Student: The target is a bacterial PqqD family protein, with this sequence: MATPARIATDTTLTISSDAVSTSTPGETVILDPASGKYFGLDGVGTRVWELLQTAPTYGTVVATIVDEYDVDADTCERDVRALLVDLRDRGLVRFEGESA

The starting minibinder is: SMMEKLIKIAREMFKDVREEAKRNGYENLEKRILMVIKLFMKAAKKFGMSEKEIKEFKKELEKIAKEQ

Folding the sequences together gives this model.
Amino acid sequence: MATPARIATDTTLTISSDAVSTSTPGETVILDPASGKYFGLDGVGTRVWELLQTAPTYGTVVATIVDEYDVDADTCERDVRALLVDLRDRGLVRFEGESA
Amino acid sequence: SMMEKLIKIAREMFKDVREEAKRNGYENLEKRILMVIKLFMKAAKKFGMSEKEIKEFKKELEKIAKEQ
């Protein structure tokens, strides 16, 4: 599959309680100590990670990024969705209501 | 132990940061080394290391950062 599956607008997104992160302006590094994996984010990704701290809905995240970055909404939505799926696959984000 | 696991991960991260600097320039290297140290200090506190262990851990992180 080249394109990640759609995420329902009202899906709640929660970060792993074990994830550890630190940021400077424009950069974020995330560590999952259990797996030993780490991941870097910059630009929009740093802002997405910041938004995730409040367990927002998917729709809220997309709307916020589109509004703040004044970018093409369809492209932004696809990029945000791809990032969130990547974070989920790494065990850093859970989509509420997701089947195991 | 948790400290040994974190040191192993930190060693790999310091290596990756330096390799990235070789490819992309050194202007952010010191900042990113400090970010890695801060990240692992947060991890140490979150996973309940004692103040004595945290001091020892920080010394080890700084040593590893200089070795690479």

Tutor: Every structure and outcome here is a computed prediction, untested by experiment.

Student: What's the likely effect of E12D+D16N+R32L?

Tutor: Likely a loss in binding. On the binder's first helix, Asp12 gains a hydrogen bond to target Tyr38, and Asn16 keeps the one Asp16 makes. On the second helix, however, Leu32 cannot replace Arg32's salt bridge to target Glu27. That may be the cost, and the starting design remains the running best.

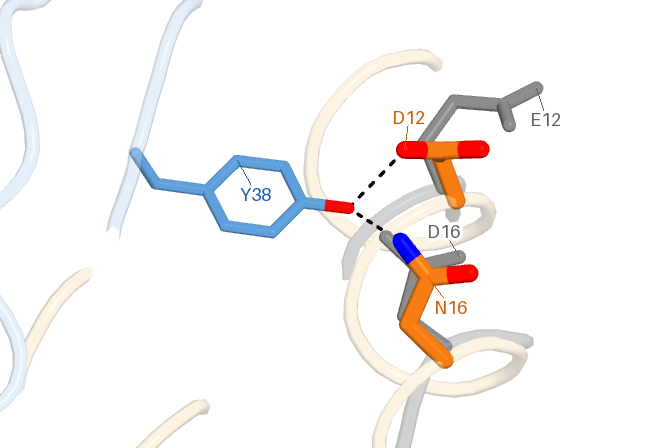
D16N and E12D beside target Tyr38, with old side chains in gray, new ones in orange and target residues in blue. Only one of the repeated predictions is pictured each time, with dashes for its possible hydrogen bonds; the description keeps to bonds found in a majority of the models.

Student: Claim: R32K+L39F+K42R makes a better binder than the running best. Agree or disagree?

Tutor: Disagree; it is predicted to bind far worse, with no reliable placement on the target. Binder Leu39 normally sits against target Val20, Ser21, Thr22 and Leu31, while Lys42 hydrogen-bonds to the Ser21 backbone. Both lysine–arginine swaps preserve charge, so crowding by the phenylalanine ring is a plausible explanation.

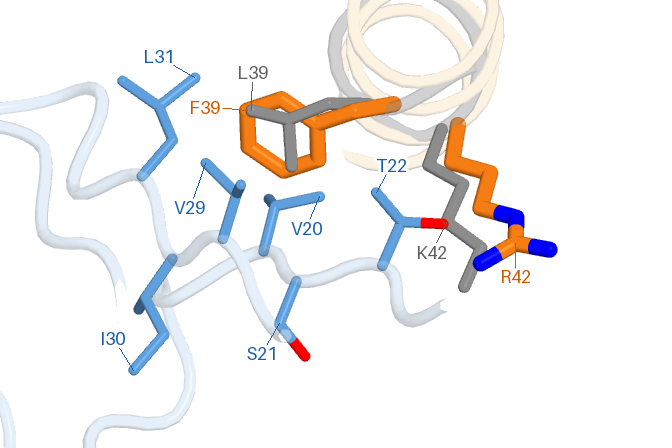
L39F and K42R laid onto the earlier pose, near target Val20, Ser21, Thr22 and Leu31.

Student: True or false: K5M+M13Y+K31E would outperform the running best.

Tutor: False, it is expected to underperform. Binder Tyr13 adds target Val29 to the Tyr38 contact that methionine makes. But Met5 loses lysine's hydrogen bonds to the backbone of target Pro33 and Ala34, and Glu31 replaces a salt bridge to target Glu27 with a like charge. Those losses probably outweigh the extra packing.

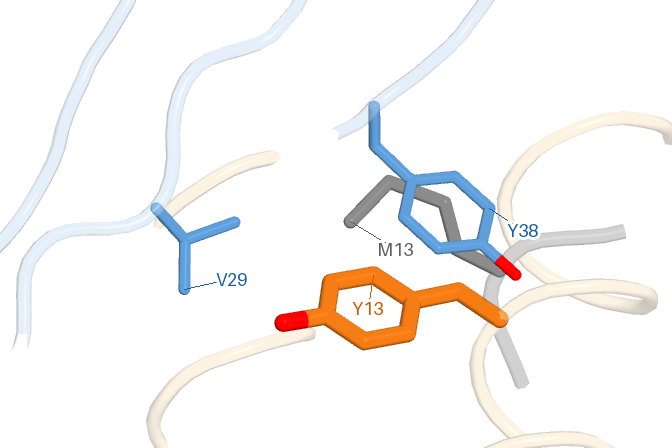
M13Y with target Val29 and Tyr38.

Student: Does M13E+R32A+M35E bind more tightly or more loosely than the running best?

Tutor: Far more loosely, by prediction, and no dependable complex emerges. Binder Met13 ordinarily rests on target Tyr38, and Met35 lies across target Thr22, Ser23, Thr24 and Glu27. Putting acids at these packing positions while removing Arg32's positive charge likely hurts, especially beside the target's own acidic Glu27.

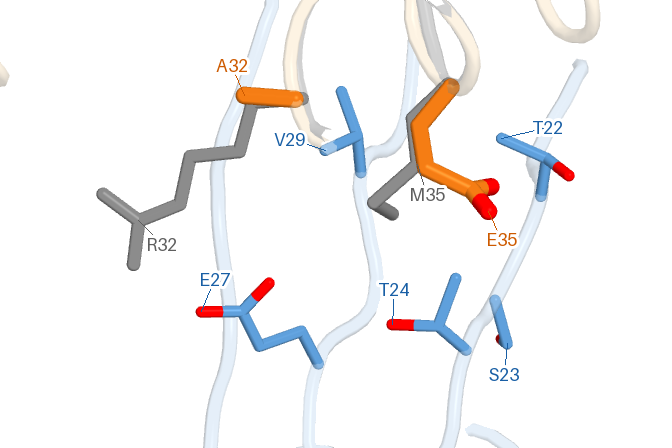
M35E and R32A overlaid on the earlier pose, near target Thr22, Ser23, Thr24 and Glu27.

Student: I'm deciding whether to order K5I+I9T+M13R. Is it better or worse than the running best?

Tutor: Much worse; predicted binding drops, and the binder's position becomes uncertain. Isoleucine cannot supply Lys5's side-chain hydrogen bonds, threonine is smaller and more polar than the Ile9 that meets target Leu31 and Gly36, and arginine brings charge to the Met13 site. Together they may undo the first helix's hold.

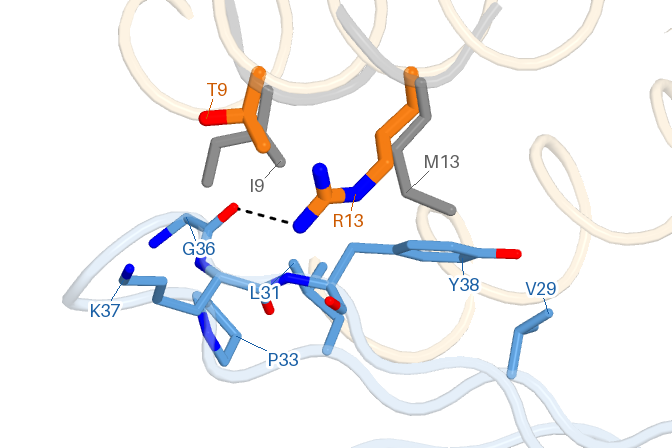
I9T and M13R near target Val29, Leu31, Gly36 and Tyr38.

Student: What's the likely effect of Y26P+L39V+F47K?

Tutor: Likely no real change, so the running best stays. Binder Val39 trades target Thr22 for Val29 while keeping Val20, Ser21 and Leu31. Lys47 leans on target Pro33 as phenylalanine does, presumably through its hydrocarbon stem, and binder position 26 makes no lasting contact either way.

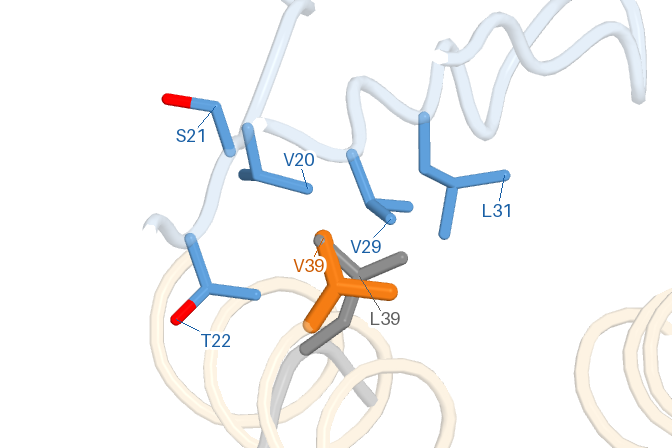
L39V among target Val20, Ser21, Thr22, Val29 and Leu31.

Student: Claim: M35Q+L39N+K42H is an improvement. Agree or disagree?

Tutor: Disagree; the prediction is weaker binding. Binder Gln35 only grazes the strands that methionine covers. Asn39 hydrogen-bonds to target Thr22 but leaves Val20 and Leu31, and His42 touches Thr22 instead of bonding to the target's Ser21 backbone. A new polar contact seems a poor exchange for this much nonpolar packing.

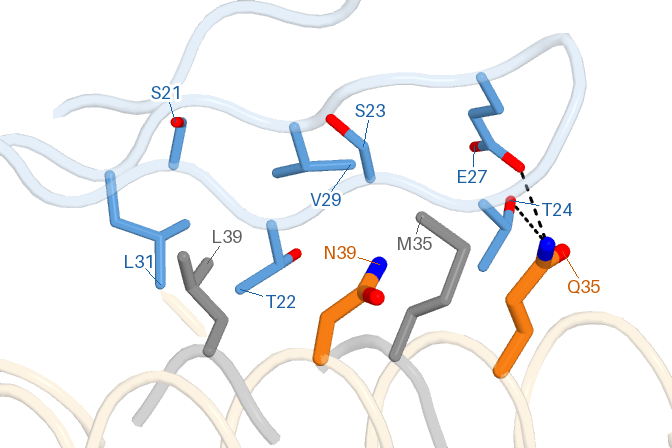
L39N and M35Q near target Thr22, Thr24, Glu27 and Leu31.

Student: True or false: E12V+K31T+F47R would outperform the running best.

Tutor: False, it should underperform in the modelled comparison. Binder Val12 makes fuller contact with target Tyr38, and Arg47 still meets target Pro33. The clearest loss is at binder position 31, where short, neutral threonine gives up the salt bridge to target Glu27 and hardly reaches Thr24.

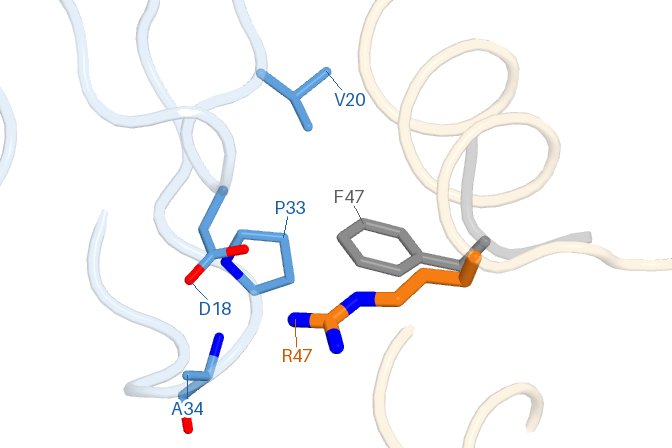
F47R near target Asp18, Val20, Pro33 and Ala34.

Student: Does K31Q+R32K+K46N bind more tightly or more loosely?

Tutor: More loosely, the prediction says. Binder Lys32 preserves its position's salt bridge to target Glu27, but Gln31 has no consistent contact. Asn46 also loses lysine's hydrogen bonds to the backbone of target Ser17 and Ala19. Lysine's reach and positive charge may matter at both 31 and 46.

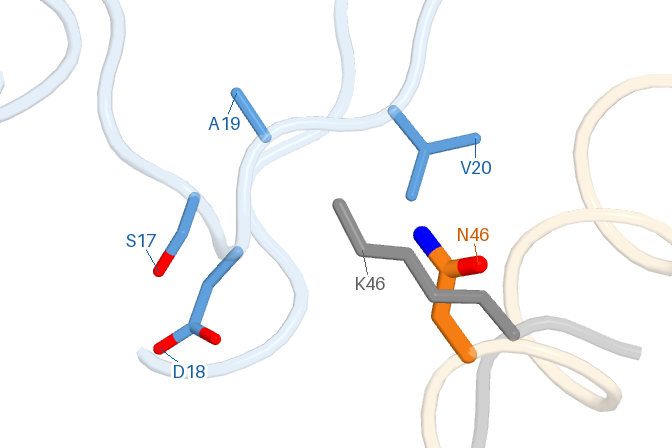
K46N beside target Ser17, Asp18, Ala19 and Val20.

Student: I'm considering ordering M35W+K42E+A43E. Better or worse?

Tutor: Far worse as predicted, with no trustworthy binding arrangement. Tryptophan may fit poorly where flexible Met35 follows the target's strands. Binder Glu42 cannot donate lysine's hydrogen bond to a backbone carbonyl, and Glu43 introduces charge where alanine touches target Val20. Any of these could be responsible.

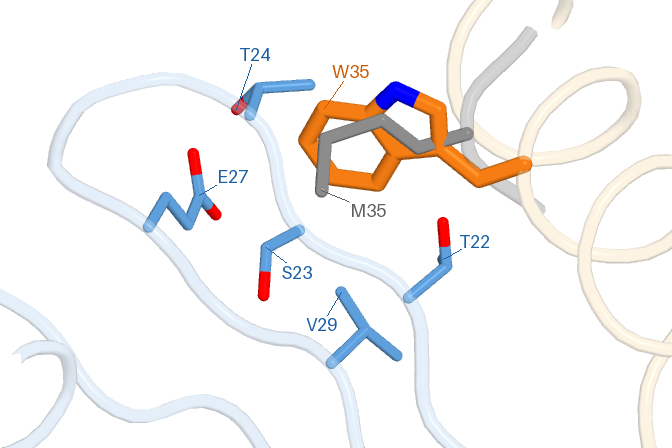
M35W near target Thr22, Ser23, Thr24, Glu27 and Val29.

Student: What's the likely effect of L6A+F40L+F47P?

Tutor: Likely a large loss in binding, and the complex is poorly defined. Binder Phe40 normally contacts target Leu31, Leu6 brushes it, and Phe47 meets target Pro33. Shrinking the first two removes nonpolar bulk, while proline may distort the end of the second helix.

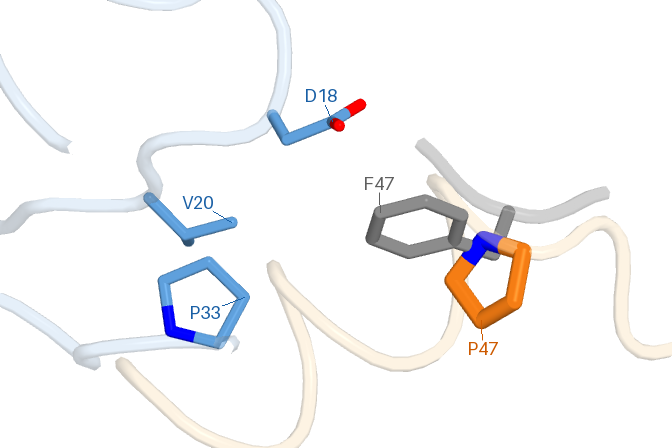
F47P near target Asp18, Val20 and Pro33.

Student: Claim: F40L+F47L+L61I beats the running best. Agree or disagree?

Tutor: Disagree; predicted binding is about equal, and nothing is carried forward. Binder Leu40 and Leu47 only skim target Leu31 and Pro33, respectively, and position 61 on the third helix has no steady contact. Neither ring seems essential, which points toward L6A or F47P in the previous variant.

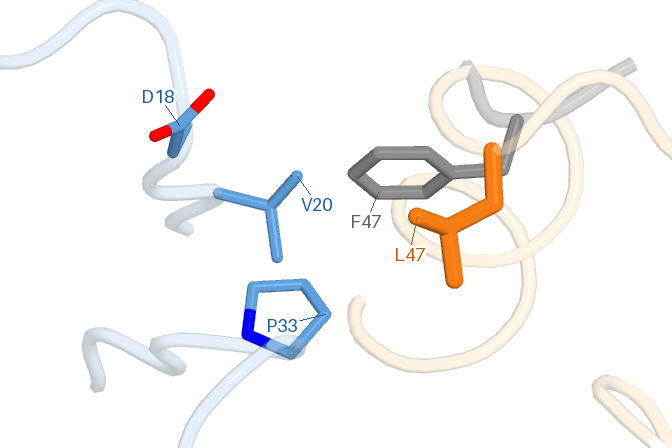
F47L near target Asp18, Val20 and Pro33.

Student: True or false: E12N+K31R+F40W would outperform the running best.

Tutor: False, it is predicted to fall far short, with no convincing placement. Binder Glu12 has little contact to lose, and Arg31 retains the charge that suits target Glu27. That leaves bulky Trp40, replacing the phenylalanine against target Leu31, as the leading suspect, though it is not tested alone.

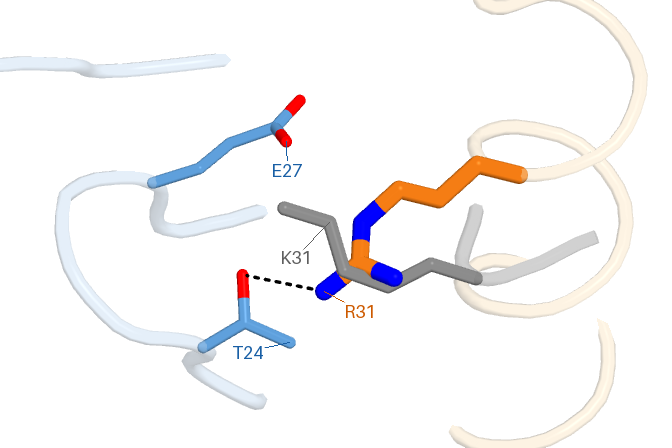
K31R with target Thr24 and Glu27.

Student: Is L6Y+I9M+K46V a tighter or a looser binder?

Tutor: Looser, according to the prediction. Binder Tyr6 and Met9 both reach target Pro33, but position 9 lets go of target Leu31. Val46 abandons lysine's backbone hydrogen bonds and its contact with target Asp18. This again suggests that the target's loop favors a long hydrogen-bond donor.

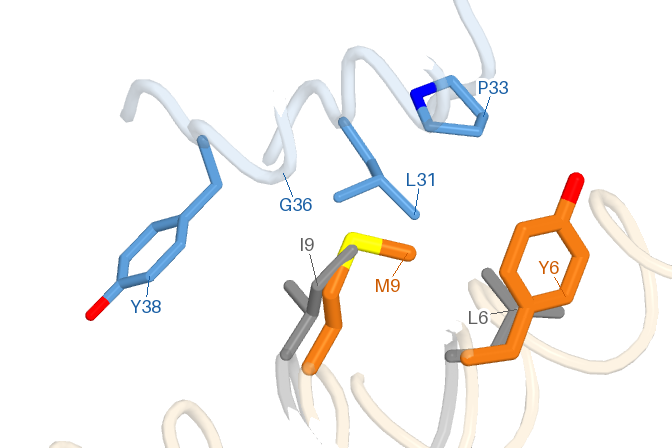
I9M and L6Y near target Leu31, Pro33, Gly36 and Tyr38.

Student: Suppose I order F40W+K42R+A43V. Is it better or worse than the running best?

Tutor: Much worse; the computed binding falls and no clear docking remains. All three enlarge binder side chains facing target Leu31, Ser21 and Val20, so crowding is conceivable. F40W and K42R each appear in an earlier variant that fares as badly, so Val43 need not be at fault.

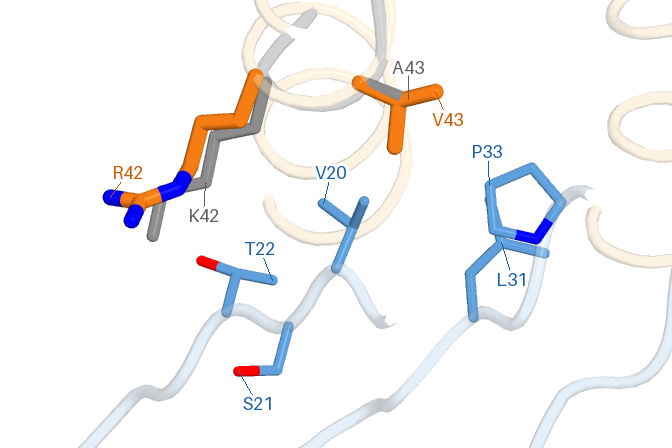
K42R and A43V placed on the earlier pose, near target Val20, Ser21, Leu31 and Pro33.

Student: What's the likely effect of K5Y+L39V+F47L?

Tutor: Likely a gain in binding, and this becomes the running best. Binder Tyr5 keeps the hydrogen bonds to the backbone of target Pro33 and Ala34 and adds Gly36. Val39 retains leucine's partners and picks up target Val29, while Leu47 stays against Pro33. L39V and F47L each appear earlier in ties, hinting at a role for Tyr5, but the combination may be what matters.

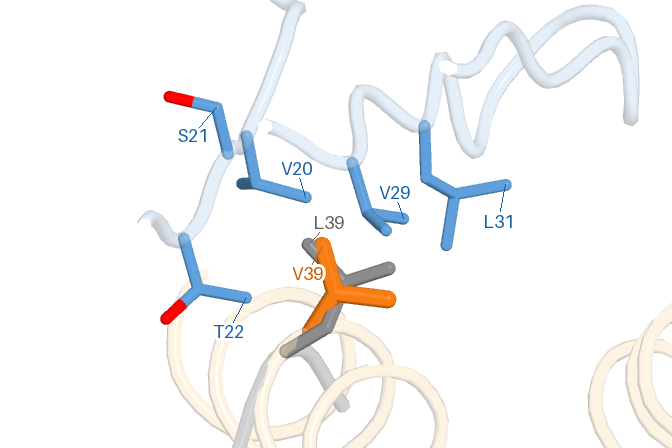
L39V against target Val20, Ser21, Thr22, Val29 and Leu31.

Student: Claim: adding R18F+R32H+A43T improves on this running best. Agree or disagree?

Tutor: Agree, it is predicted to bind better, and all three mutations carry forward. Binder Thr43 touches target Leu31 as well as Pro33, which alanine now contacts, although Val39 loses Leu31. His32 exchanges the salt bridge to target Glu27 for a hydrogen bond, and Glu12 gains a backbone hydrogen bond with target Tyr38. Binder Phe18, like arginine, makes no steady contact. Threonine may fill a small gap, but the credit cannot be separated.

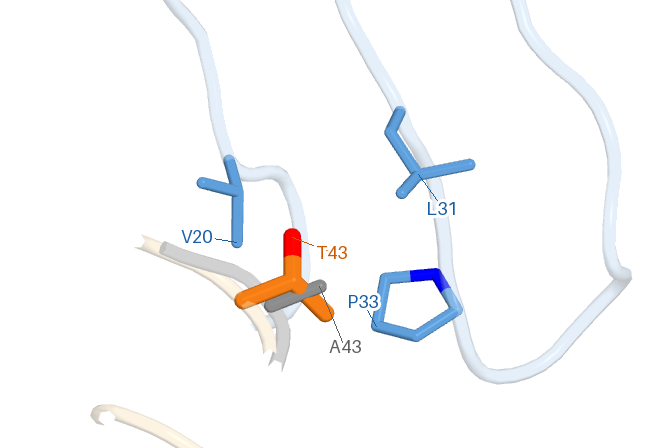
A43T with target Val20, Leu31 and Pro33.

Student: True or false: E12R+N24R+K38T would outperform the running best.

Tutor: False, the two are expected to tie, so the running best stands. Binder Arg12 keeps the backbone hydrogen bond with target Tyr38 and adds a bond to the Gly36 backbone. Thr38 contacts target Thr22 as lysine does, and binder position 24 stays uninvolved. The contacts don't explain why the added bond brings no gain.

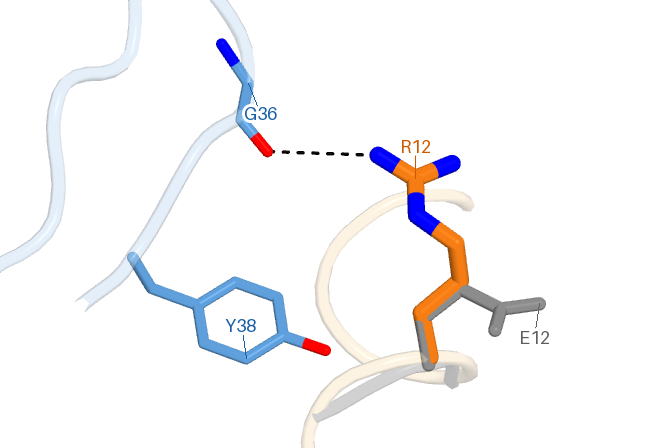
E12R beside target Gly36 and Tyr38.

Student: Does Y5K+E12T+K42V bind more tightly or more loosely than the running best?

Tutor: More loosely, in the prediction. The restored binder Lys5 makes no stable contact, losing tyrosine's bonds to target Pro33 and Gly36. Thr12 scarcely meets target Tyr38, and Val42 keeps target Val20 but loses the Ser21 hydrogen bond. Losing these backbone interactions together probably explains the drop.

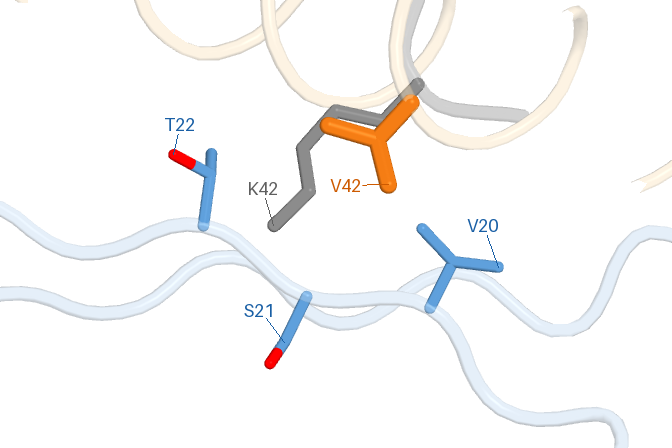
K42V near target Val20, Ser21 and Thr22.

Student: Which design is best overall?

Tutor: The one carrying K5Y+R18F+R32H+L39V+A43T+F47L, predicted to bind far better than the start, with a confidently modelled interface: SMMEYLIKIAREMFKDVFEEAKRNGYENLEKHILMVIKVFMKTAKKLGMSEKEIKEFKKELEKIAKEQ

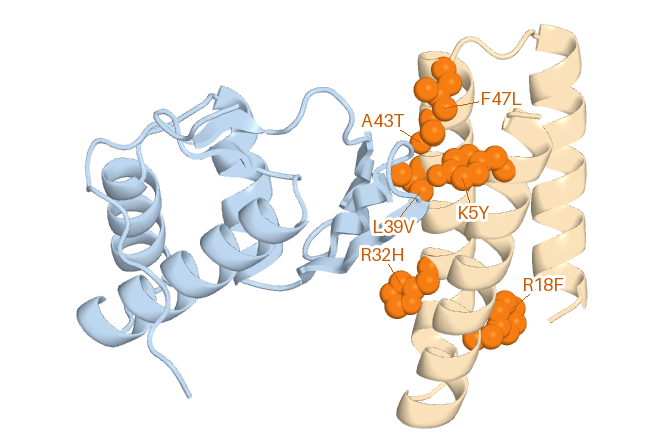
The final complex, with the target pale blue, the binder pale orange and side chains that differ from the start as orange spheres.

Student: What does this target want from a binder?

Tutor: The predictions favor nonpolar packing on its strands, bordered by hydrogen bonds to its backbone. On the binder's second helix, that means flexible Met35 across the strands, a compact hydrophobic residue such as valine at 39, and phenylalanine or leucine at 40 beside target Leu31. Small Thr43 fits against target Leu31 and Pro33, while binder position 47 accepts several side chains.

Around that center, they favor binder Lys31 and a hydrogen-bond donor such as His32 facing target Glu27, with Lys42 and Lys46 reaching the backbone of target Ser21 and Ser17. On the first helix, Tyr5 bonds to the target's Pro33 and Gly36 backbone, while Ile9, Met13 and Asp16 gather around target Tyr38.

The predictions discourage acids near target Glu27, polar replacements at binder 35 and 39, large rings at those two positions, tryptophan at 40, and shortening the lysines at 31, 42 and 46. Since the mutations come in groups, each preference remains an inference.